The binder covers a surface of a ComEC/Rec2 family competence protein from Staphylococcus that is formed mainly by β-strands and their adjoining loops. It is a 66-residue minibinder, and its third strand pairs with an edge strand of the target.

Target sequence: NTDINLDECSIQLLDAAIITSDDKNEHSIITLINYKQYQLLLMADATIRNEQLLLQRYNLKNIDVLKVGHHGSITSSSGEFIASIKPKISVISASKNNRYQFPASQVVSRLAKSSDKIYNTAQHGAITIVFDAQMKTSVEKS

Starting binder sequence: GPSRERRVERLGPVPDGERPVITIIYHVDRRGRSTLAVTFADRPATAAELADSTPRIIVYPERVEQ

Co-folded model of the target and the binder:
């Protein structure tokens, strides 16, 4: 058991990896953080296949913060998944030396249907989201 | 009254030096009020970030394997 439970915070590793897959991205560990009424979902490099298992096994909806899967690759962040979890804030982890041109414009378009803010670490540097009485976001680079 | 600070140990494998990290800090002040801070960085956690004695730091790799 790798779950962590504190007074007002829980961190759970969700069972959605496909360990038999030849695609190493599908071995991704997906994490759900619950803090008070807020939910954060961290997708690592998960693909659409991982998303389908996640929706099948868990009742995830109205996610406050999504760490976007696989740097915003088109192989992740399916329309069905995004429409189901409806993330309010989406964070894309991308490198300044991104040769693959992540995130894909189609993924950004899907995220924009539900997210008020879409952050990209390549553009904004480190992104910190603080939860106390309310959720506040700050970025390293303005 | 004394502070009720809580610490969360590092979860999962320690990322290699070139992978992005996610830092999760859960802090409870002396009045029992909690805060959660989550940082998404395009760099590994620094030694100072890992050694901070007040907040808890959790560093996740983005993938299970290399």
């Amino acid at each position: 058991n790798t779950d962590i439970n504190l007074d007002e915070c829980s961190i759970q590793l969700l069972d959605a990896a496909i360990i038999t897959s030849d695609d190493k991205n599908e071995h991704s560990i997906i994490t759900l953080i619950n803090y008070k009424q807020y939910q954060l979902l961290l997708m690592a490099d998960a693909t659409i296949r991982n998303e389908q298992l996640l929706l099948q096994r868990y009742n995830l909806k109205n996610i406050d913060v999504l760490k976007v899967g696989h740097h915003g690759s088109i192989t992740s962040s399916s329309g069905e998944f995004i429409a189901s979890i409806k993330p309010k804030i989406s964070v894309i982890s991308a490198s300044k030396n991104n040769r693959y041109q992540f995130p894909a414009s189609q993924v950004v378009s899907r995220l924009a249907k539900s997210s008020d803010k879409i952050y990209n670490t390549a553009q904004h540097g480190a992104i910190t989201i603080v939860f106390d009485a309310q959720m506040k976001t700050s970025v390293e680079k303005s | 009254g004394p502070s009720r600070e809580r610490r969360v140990e590092r979860l999962g494998p320690v990322p290699d030096g070139e992978r992005p990290v996610i830092t999760i800090i859960y802090h409870v002040d002396r009045r029992g009020r909690s805060t959660l801070a989550v940082t998404f960085a395009d760099r590994p956690a620094t030694a100072a970030e890992l050694a901070d004695s007040t907040p808890r730091i959790i560093v996740y790799p983005e993938r299970v394997e290399q």

All structures and binding outcomes here are computed predictions, with no affinity measurements behind them. Each trial changes the template, meaning the best design so far, and is compared with it. Residues belong to the binder unless marked as the target's.

Trial 1. What does F40Y/A41G do, given that F40 packs against target L42, V65, K67 and V91, and A41 against target A126?

Prediction: The effect is strongly negative, and no reliable complex emerges. Tyrosine may force a hydroxyl into a largely nonpolar site, or glycine may loosen the strand.

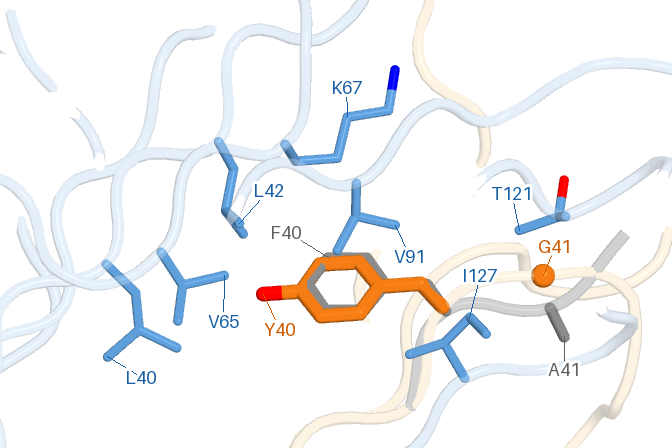
F40Y/A41G near target L42, V65, K67 and V91, with old side chains gray, new ones orange and target residues blue. Only one of the repeated predictions is pictured each time, with dashes for its possible hydrogen bonds; some don't hold up in repeat predictions, and the text doesn't count them.

Trial 2. G12 and P15 make no steady target contact, while A41 rests on target A126. How does G12L/P15F/A41E fare?

Prediction: It is more likely to bind, by the model, and becomes the template. L12 and F15 still have no steady partner, and E41 only grazes target A126. The binder shifts, with P20 gaining target S93 and F40 losing target V65. These contacts do not explain the gain.

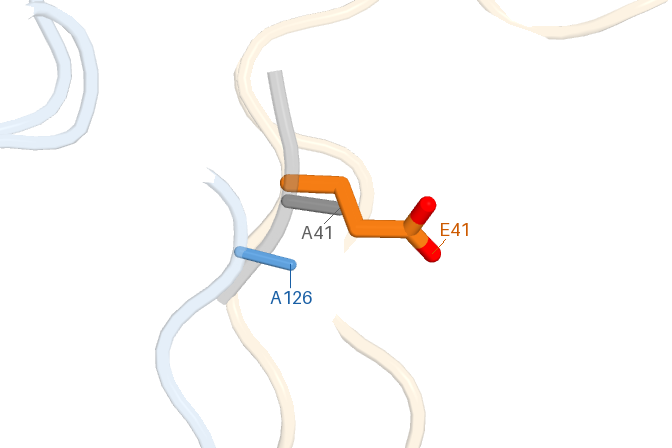
A41E beside target A126.

Trial 3. P20 lies against target K67 and S93. L36 packs against target Y35 and F131 and hydrogen-bonds to the latter, backbone to backbone. What follows from P20R/L36N?

Prediction: The pair is severely damaging, leaving the binding position uncertain. Asparagine probably suits the aromatic neighbors poorly, and arginine could be repelled by target K67.

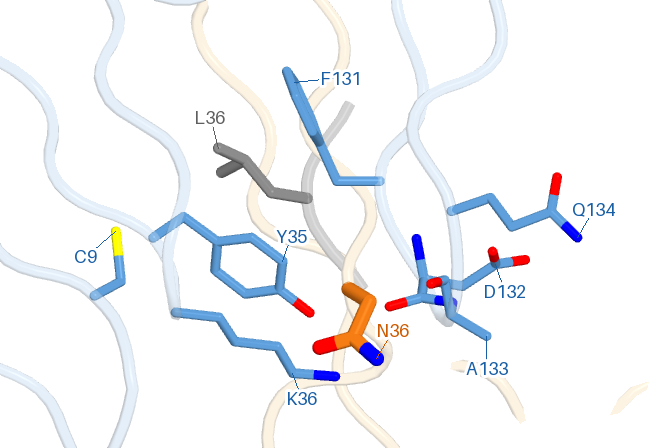
L36N, placed on the template's pose, near target C9, Y35 and F131.

Trial 4. S34 hydrogen-bonds to target E8 and Y35, and L36 touches target Y35 and F131. What about S34Q/L36V?

Prediction: The variant is far less likely to bind, with no dependable pose. Valine is nonpolar but may be too short to reach the rings, and glutamine may be too long for serine's place.

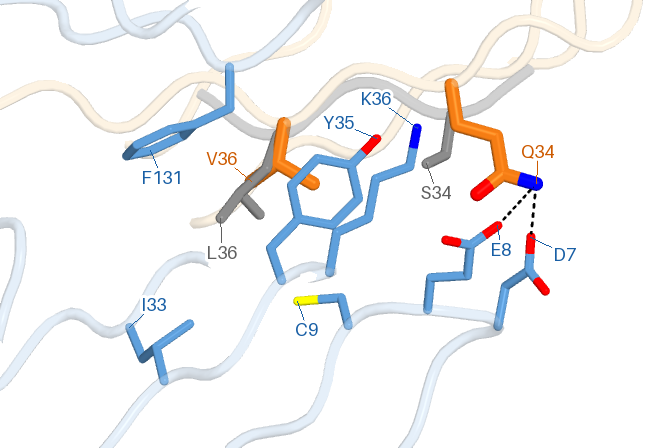
S34Q/L36V near target E8, Y35 and F131.

Trial 5. Neither I58 nor P61 steadily touches the target. Does I58M/P61V matter?

Prediction: The changes are tolerated, and the template stays. The binder shifts and V61 meets target L6, without a clear benefit, while M58 remains out of contact.

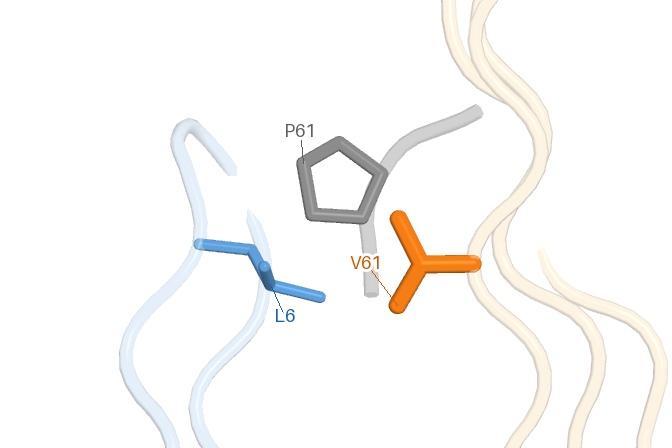
P61V beside target L6.

Trial 6. E18 brushes target H71, and F40 packs against target L42, K67 and V91. What is the effect of E18D/F40W?

Prediction: It is sharply negative. D18 grazes target H71 and S95. W40 keeps its backbone bond to target I127 but trades target L42 for I129 as the binder moves, suggesting that the larger ring fits badly.

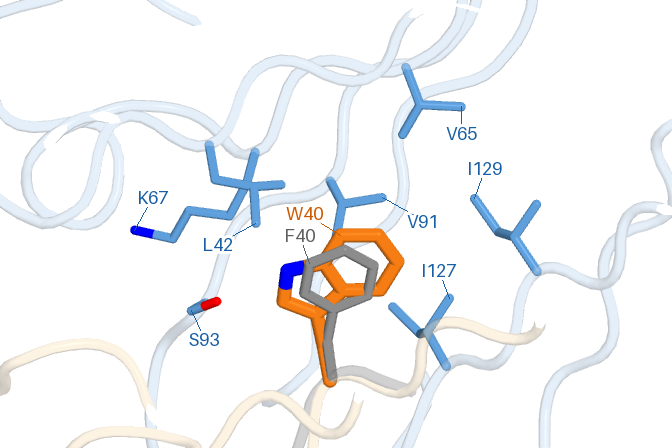
F40W among target L42, K67, V91 and I129.

Trial 7. With E18 just reaching target H71 and S34 bonded to target E8 and Y35, how does E18K/S34Q compare?

Prediction: It is less likely to bind. K18 has no steady contact. Q34 keeps a bond to target E8 and its backbone bond to target Y35, but loses the side-chain bond and packing with that tyrosine, which may explain the decline. Since a pose survives with glutamine here, L36V probably contributed to the larger loss in trial 4.

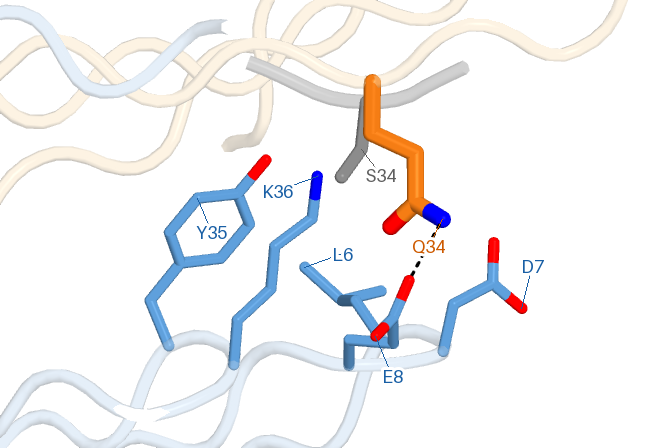
S34Q near target E8 and Y35.

Trial 8. S34 bonds to target E8 and Y35, F40 sits against target L42, K67 and V91, and D42 bonds to target S93 and S95. What happens with S34K/F40E/D42S?

Prediction: The set is highly damaging, and the model finds no convincing complex. A charge among nonpolar side chains at position 40 is a plausible cause, but all three changes disturb existing contacts.

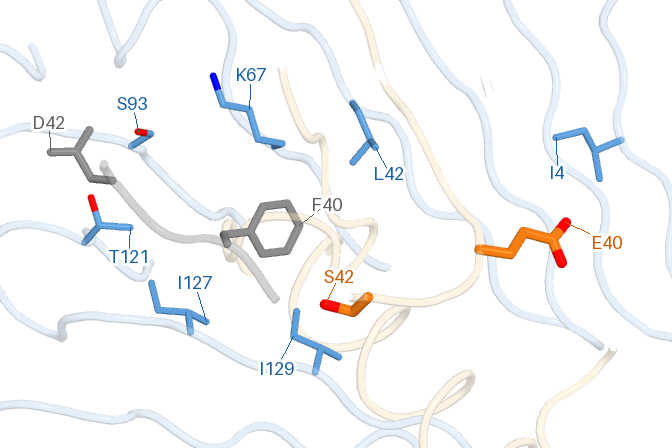
F40E/D42S, overlaid on the template's pose, near target L42, K67, S93 and T121.

Trial 9. F40 contacts target L42, K67 and V91, and I57 contacts target I11. Where does F40M/I57K lead?

Prediction: The effect is neutral, so the template is unchanged. In a shifted pose, M40 keeps target K67 and V91 but loses target L42, and K57 loses steady contact. A flexible nonpolar chain can apparently stand in for the ring.

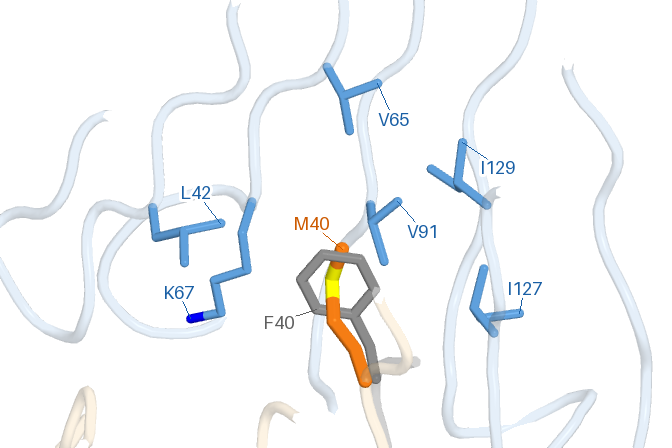
F40M near target L42, K67 and V91.

Trial 10. I24 packs against target I33, while A37 lightly touches target I129 and V130. What does I24Q/A37V bring?

Prediction: Binding becomes much less likely, and no pose is trustworthy. Glutamine puts a polar amide against a hydrophobic partner, a likely cost, though crowding by valine is also possible.

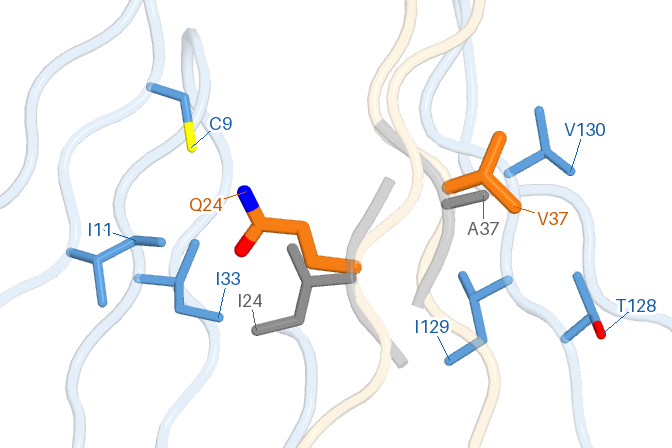
I24Q/A37V near target I33, I129 and V130.

Trial 11. P20 rests on target K67 and S93, and S34 bonds to target E8 and Y35. How does P20S/S34N perform?

Prediction: Both changes are tolerated together, without displacing the template. S20 hydrogen-bonds to target S93, and N34 reproduces serine's contacts, probably because it too is short and polar. Position 20 evidently does not require proline.

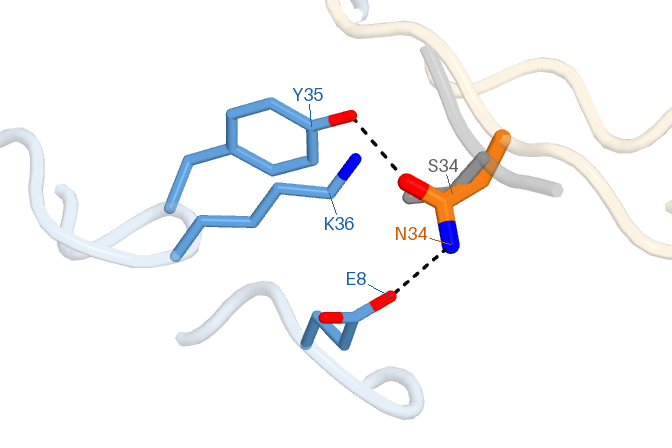
S34N beside target E8 and Y35.

Trial 12. What about S34N/A37G, where S34 bonds to target E8 and Y35 and A37 skims target I129 and V130?

Prediction: The effect is strongly negative. The binder moves, G37 still only skims its neighbors, and N34 retains just a backbone bond, now to target K36. Asparagine was accepted in trial 11, so suspicion falls on glycine, whose flexibility may weaken the pairing strand.

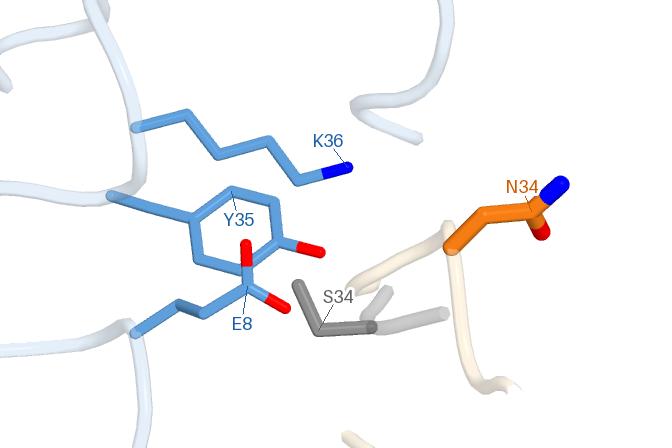
S34N near target E8, Y35 and K36.

Trial 13. L11 has no steady partner, L36 packs against target Y35 and F131, and I57 touches target I11. What comes of L11I/L36E/I57L?

Prediction: This combination is very damaging and yields no reliable pose. The other changes are conservative, so the likeliest cause is a charge replacing L36 beside the target's aromatic rings.

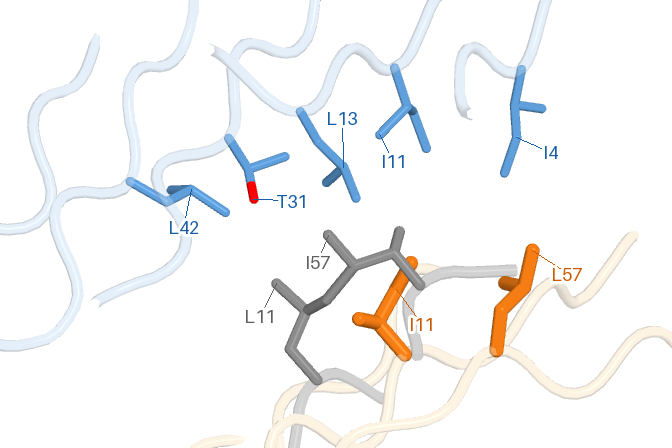
L11I/I57L, set on the template's pose, near target I4, I11 and L13.

Trial 14. R10 and T54 both lack steady target contacts. What does R10I/T54R do?

Prediction: The pair is highly advantageous and becomes the template. I10 only grazes target T31 and L42, and R54 stays out of contact. Elsewhere, R4 gains a salt bridge to target D7, R6 meets target L6 and F15 meets target S95, while P20 loses target S93. Isoleucine favors β-strands and may steady the first strand, but neither change is tested alone.

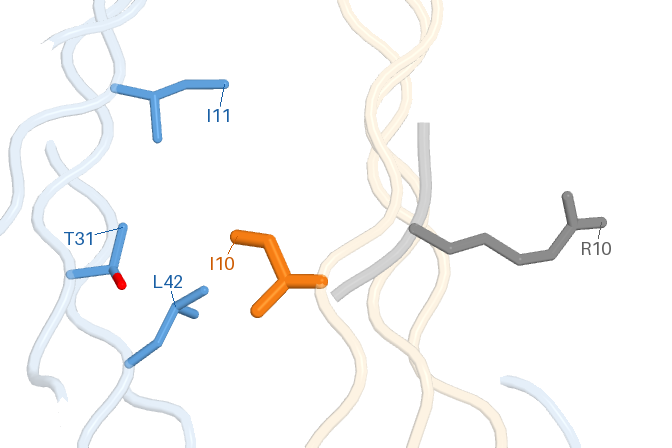
R10I near target I11, T31 and L42.

Trial 15. T39 hydrogen-bonds to target T128, and V59 packs against target I4. How does T39V/V59I fare?

Prediction: It is far less likely to bind, by the model. I59 still touches target I4, while V39 packs against target T128 but has no hydroxyl to bond with it. The binder shifts, and F15 and D16 lose target S95. The missing hydroxyl is a likely cause, although the bulkier I59 may contribute.

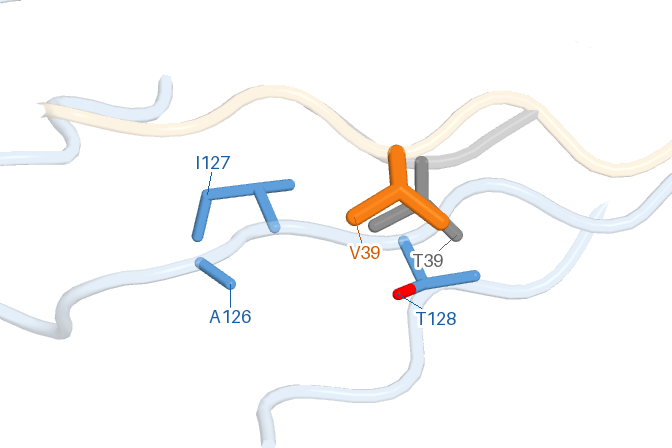
T39V beside target T128.

Trial 16. F15 now packs against target H71, S95, Y100 and F102, while A37 grazes target T128, I129 and V130. What is the result of F15E/A37S?

Prediction: The variant is tolerated, and the template stands. E15 keeps target H71 and Y100, and S37 makes the same light contacts as alanine. D16 gains target R99 and E18 gains target S95, perhaps offsetting the lost ring.

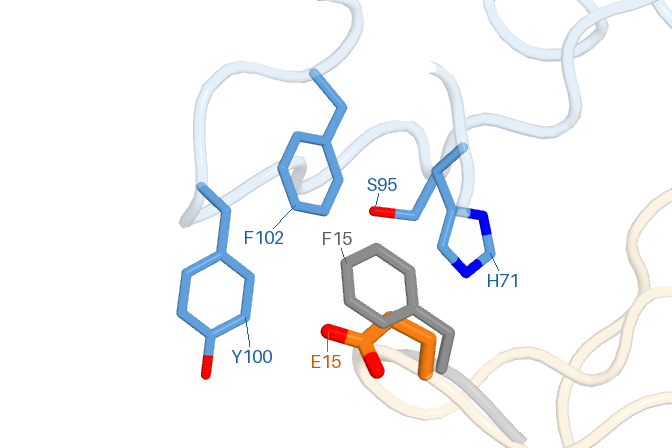
F15E near target H71, S95, Y100 and F102.

Trial 17. F15 touches target H71, S95, Y100 and F102, I22 touches target L42, and I57 touches target L13. What follows from F15D/I22E/I57F?

Prediction: The effect is heavily negative, even though E22 forms a salt bridge with target K67 and F57 reaches target T2, I4, I11 and L13. D15 loses steady contact, and D16 releases target S95. The new contacts probably cannot repay the loss of nonpolar packing at position 22 and of the loop's hold on the target.

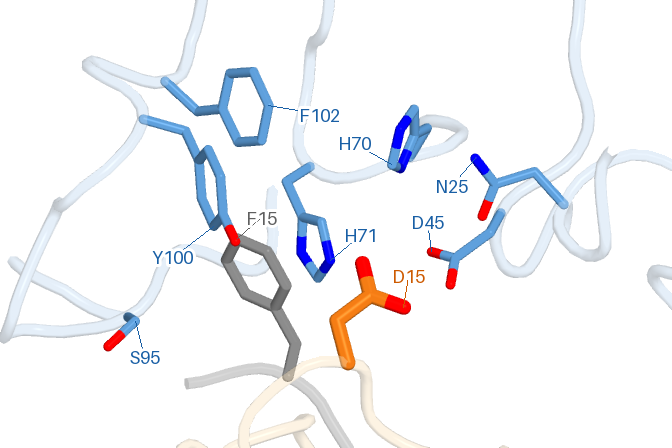
F15D near target H71, S95, Y100 and F102.

Trial 18. R6 lies against target L6, I24 against target I11 and I33, and S34 bonds to target E8 and Y35. What does R6E/I24V/S34D do?

Prediction: The net effect is neutral, and the template is kept. E6 still touches target L6, and V24 keeps target I11 but loses target I33. D34 holds target Y35 and exchanges the bond to target E8 for a salt bridge with target K36, so gains and losses may cancel.

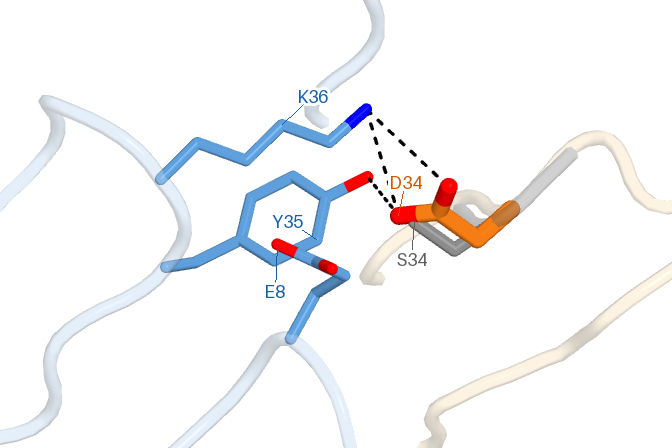
S34D near target E8, Y35 and K36.

The best design is that of trial 14, carrying G12L/P15F/A41E and R10I/T54R. It has a confidently modelled interface and is predicted to be far more likely to bind than the starting design.

Final binder sequence: GPSRERRVEILLPVFDGERPVITIIYHVDRRGRSTLAVTFEDRPATAAELADSRPRIIVYPERVEQ

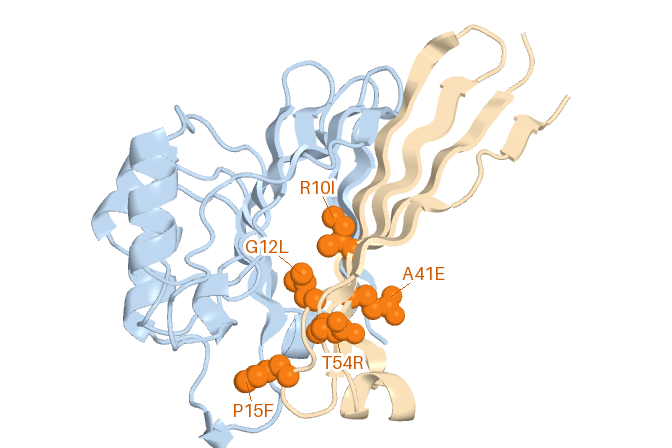
The final complex, with the target pale blue, the binder pale orange and side chains that differ from the start as orange spheres.

The predictions favor a binder whose L36, V38 and F40 pair through their backbones with target F131, I129 and I127, with nonpolar side chains packed alongside. Leucine is favored at position 36, where every variant with a replacement fares badly. Position 40 accepts phenylalanine or methionine, whereas variants with tyrosine, tryptophan or glutamate lose heavily. Positions 22 and 24 appear to need aliphatic side chains facing target L42, I11 and I33.

Around this core, the model favors a short polar residue at position 34 (serine, asparagine or aspartate) against target Y35, threonine at 39 bonded to target T128, and alanine or serine at 37. The best design also has isoleucine at 10, Y26 against target C9 and Y35, D42 bonded to target S93 and T121, and F15 and D16 on the target surface around S95 and Y100. Because the changes come in groups, these preferences are inferences. They argue against glycine in the pairing strand, long side chains at 34, and polar or charged groups at the core's nonpolar positions, even where a salt bridge can form.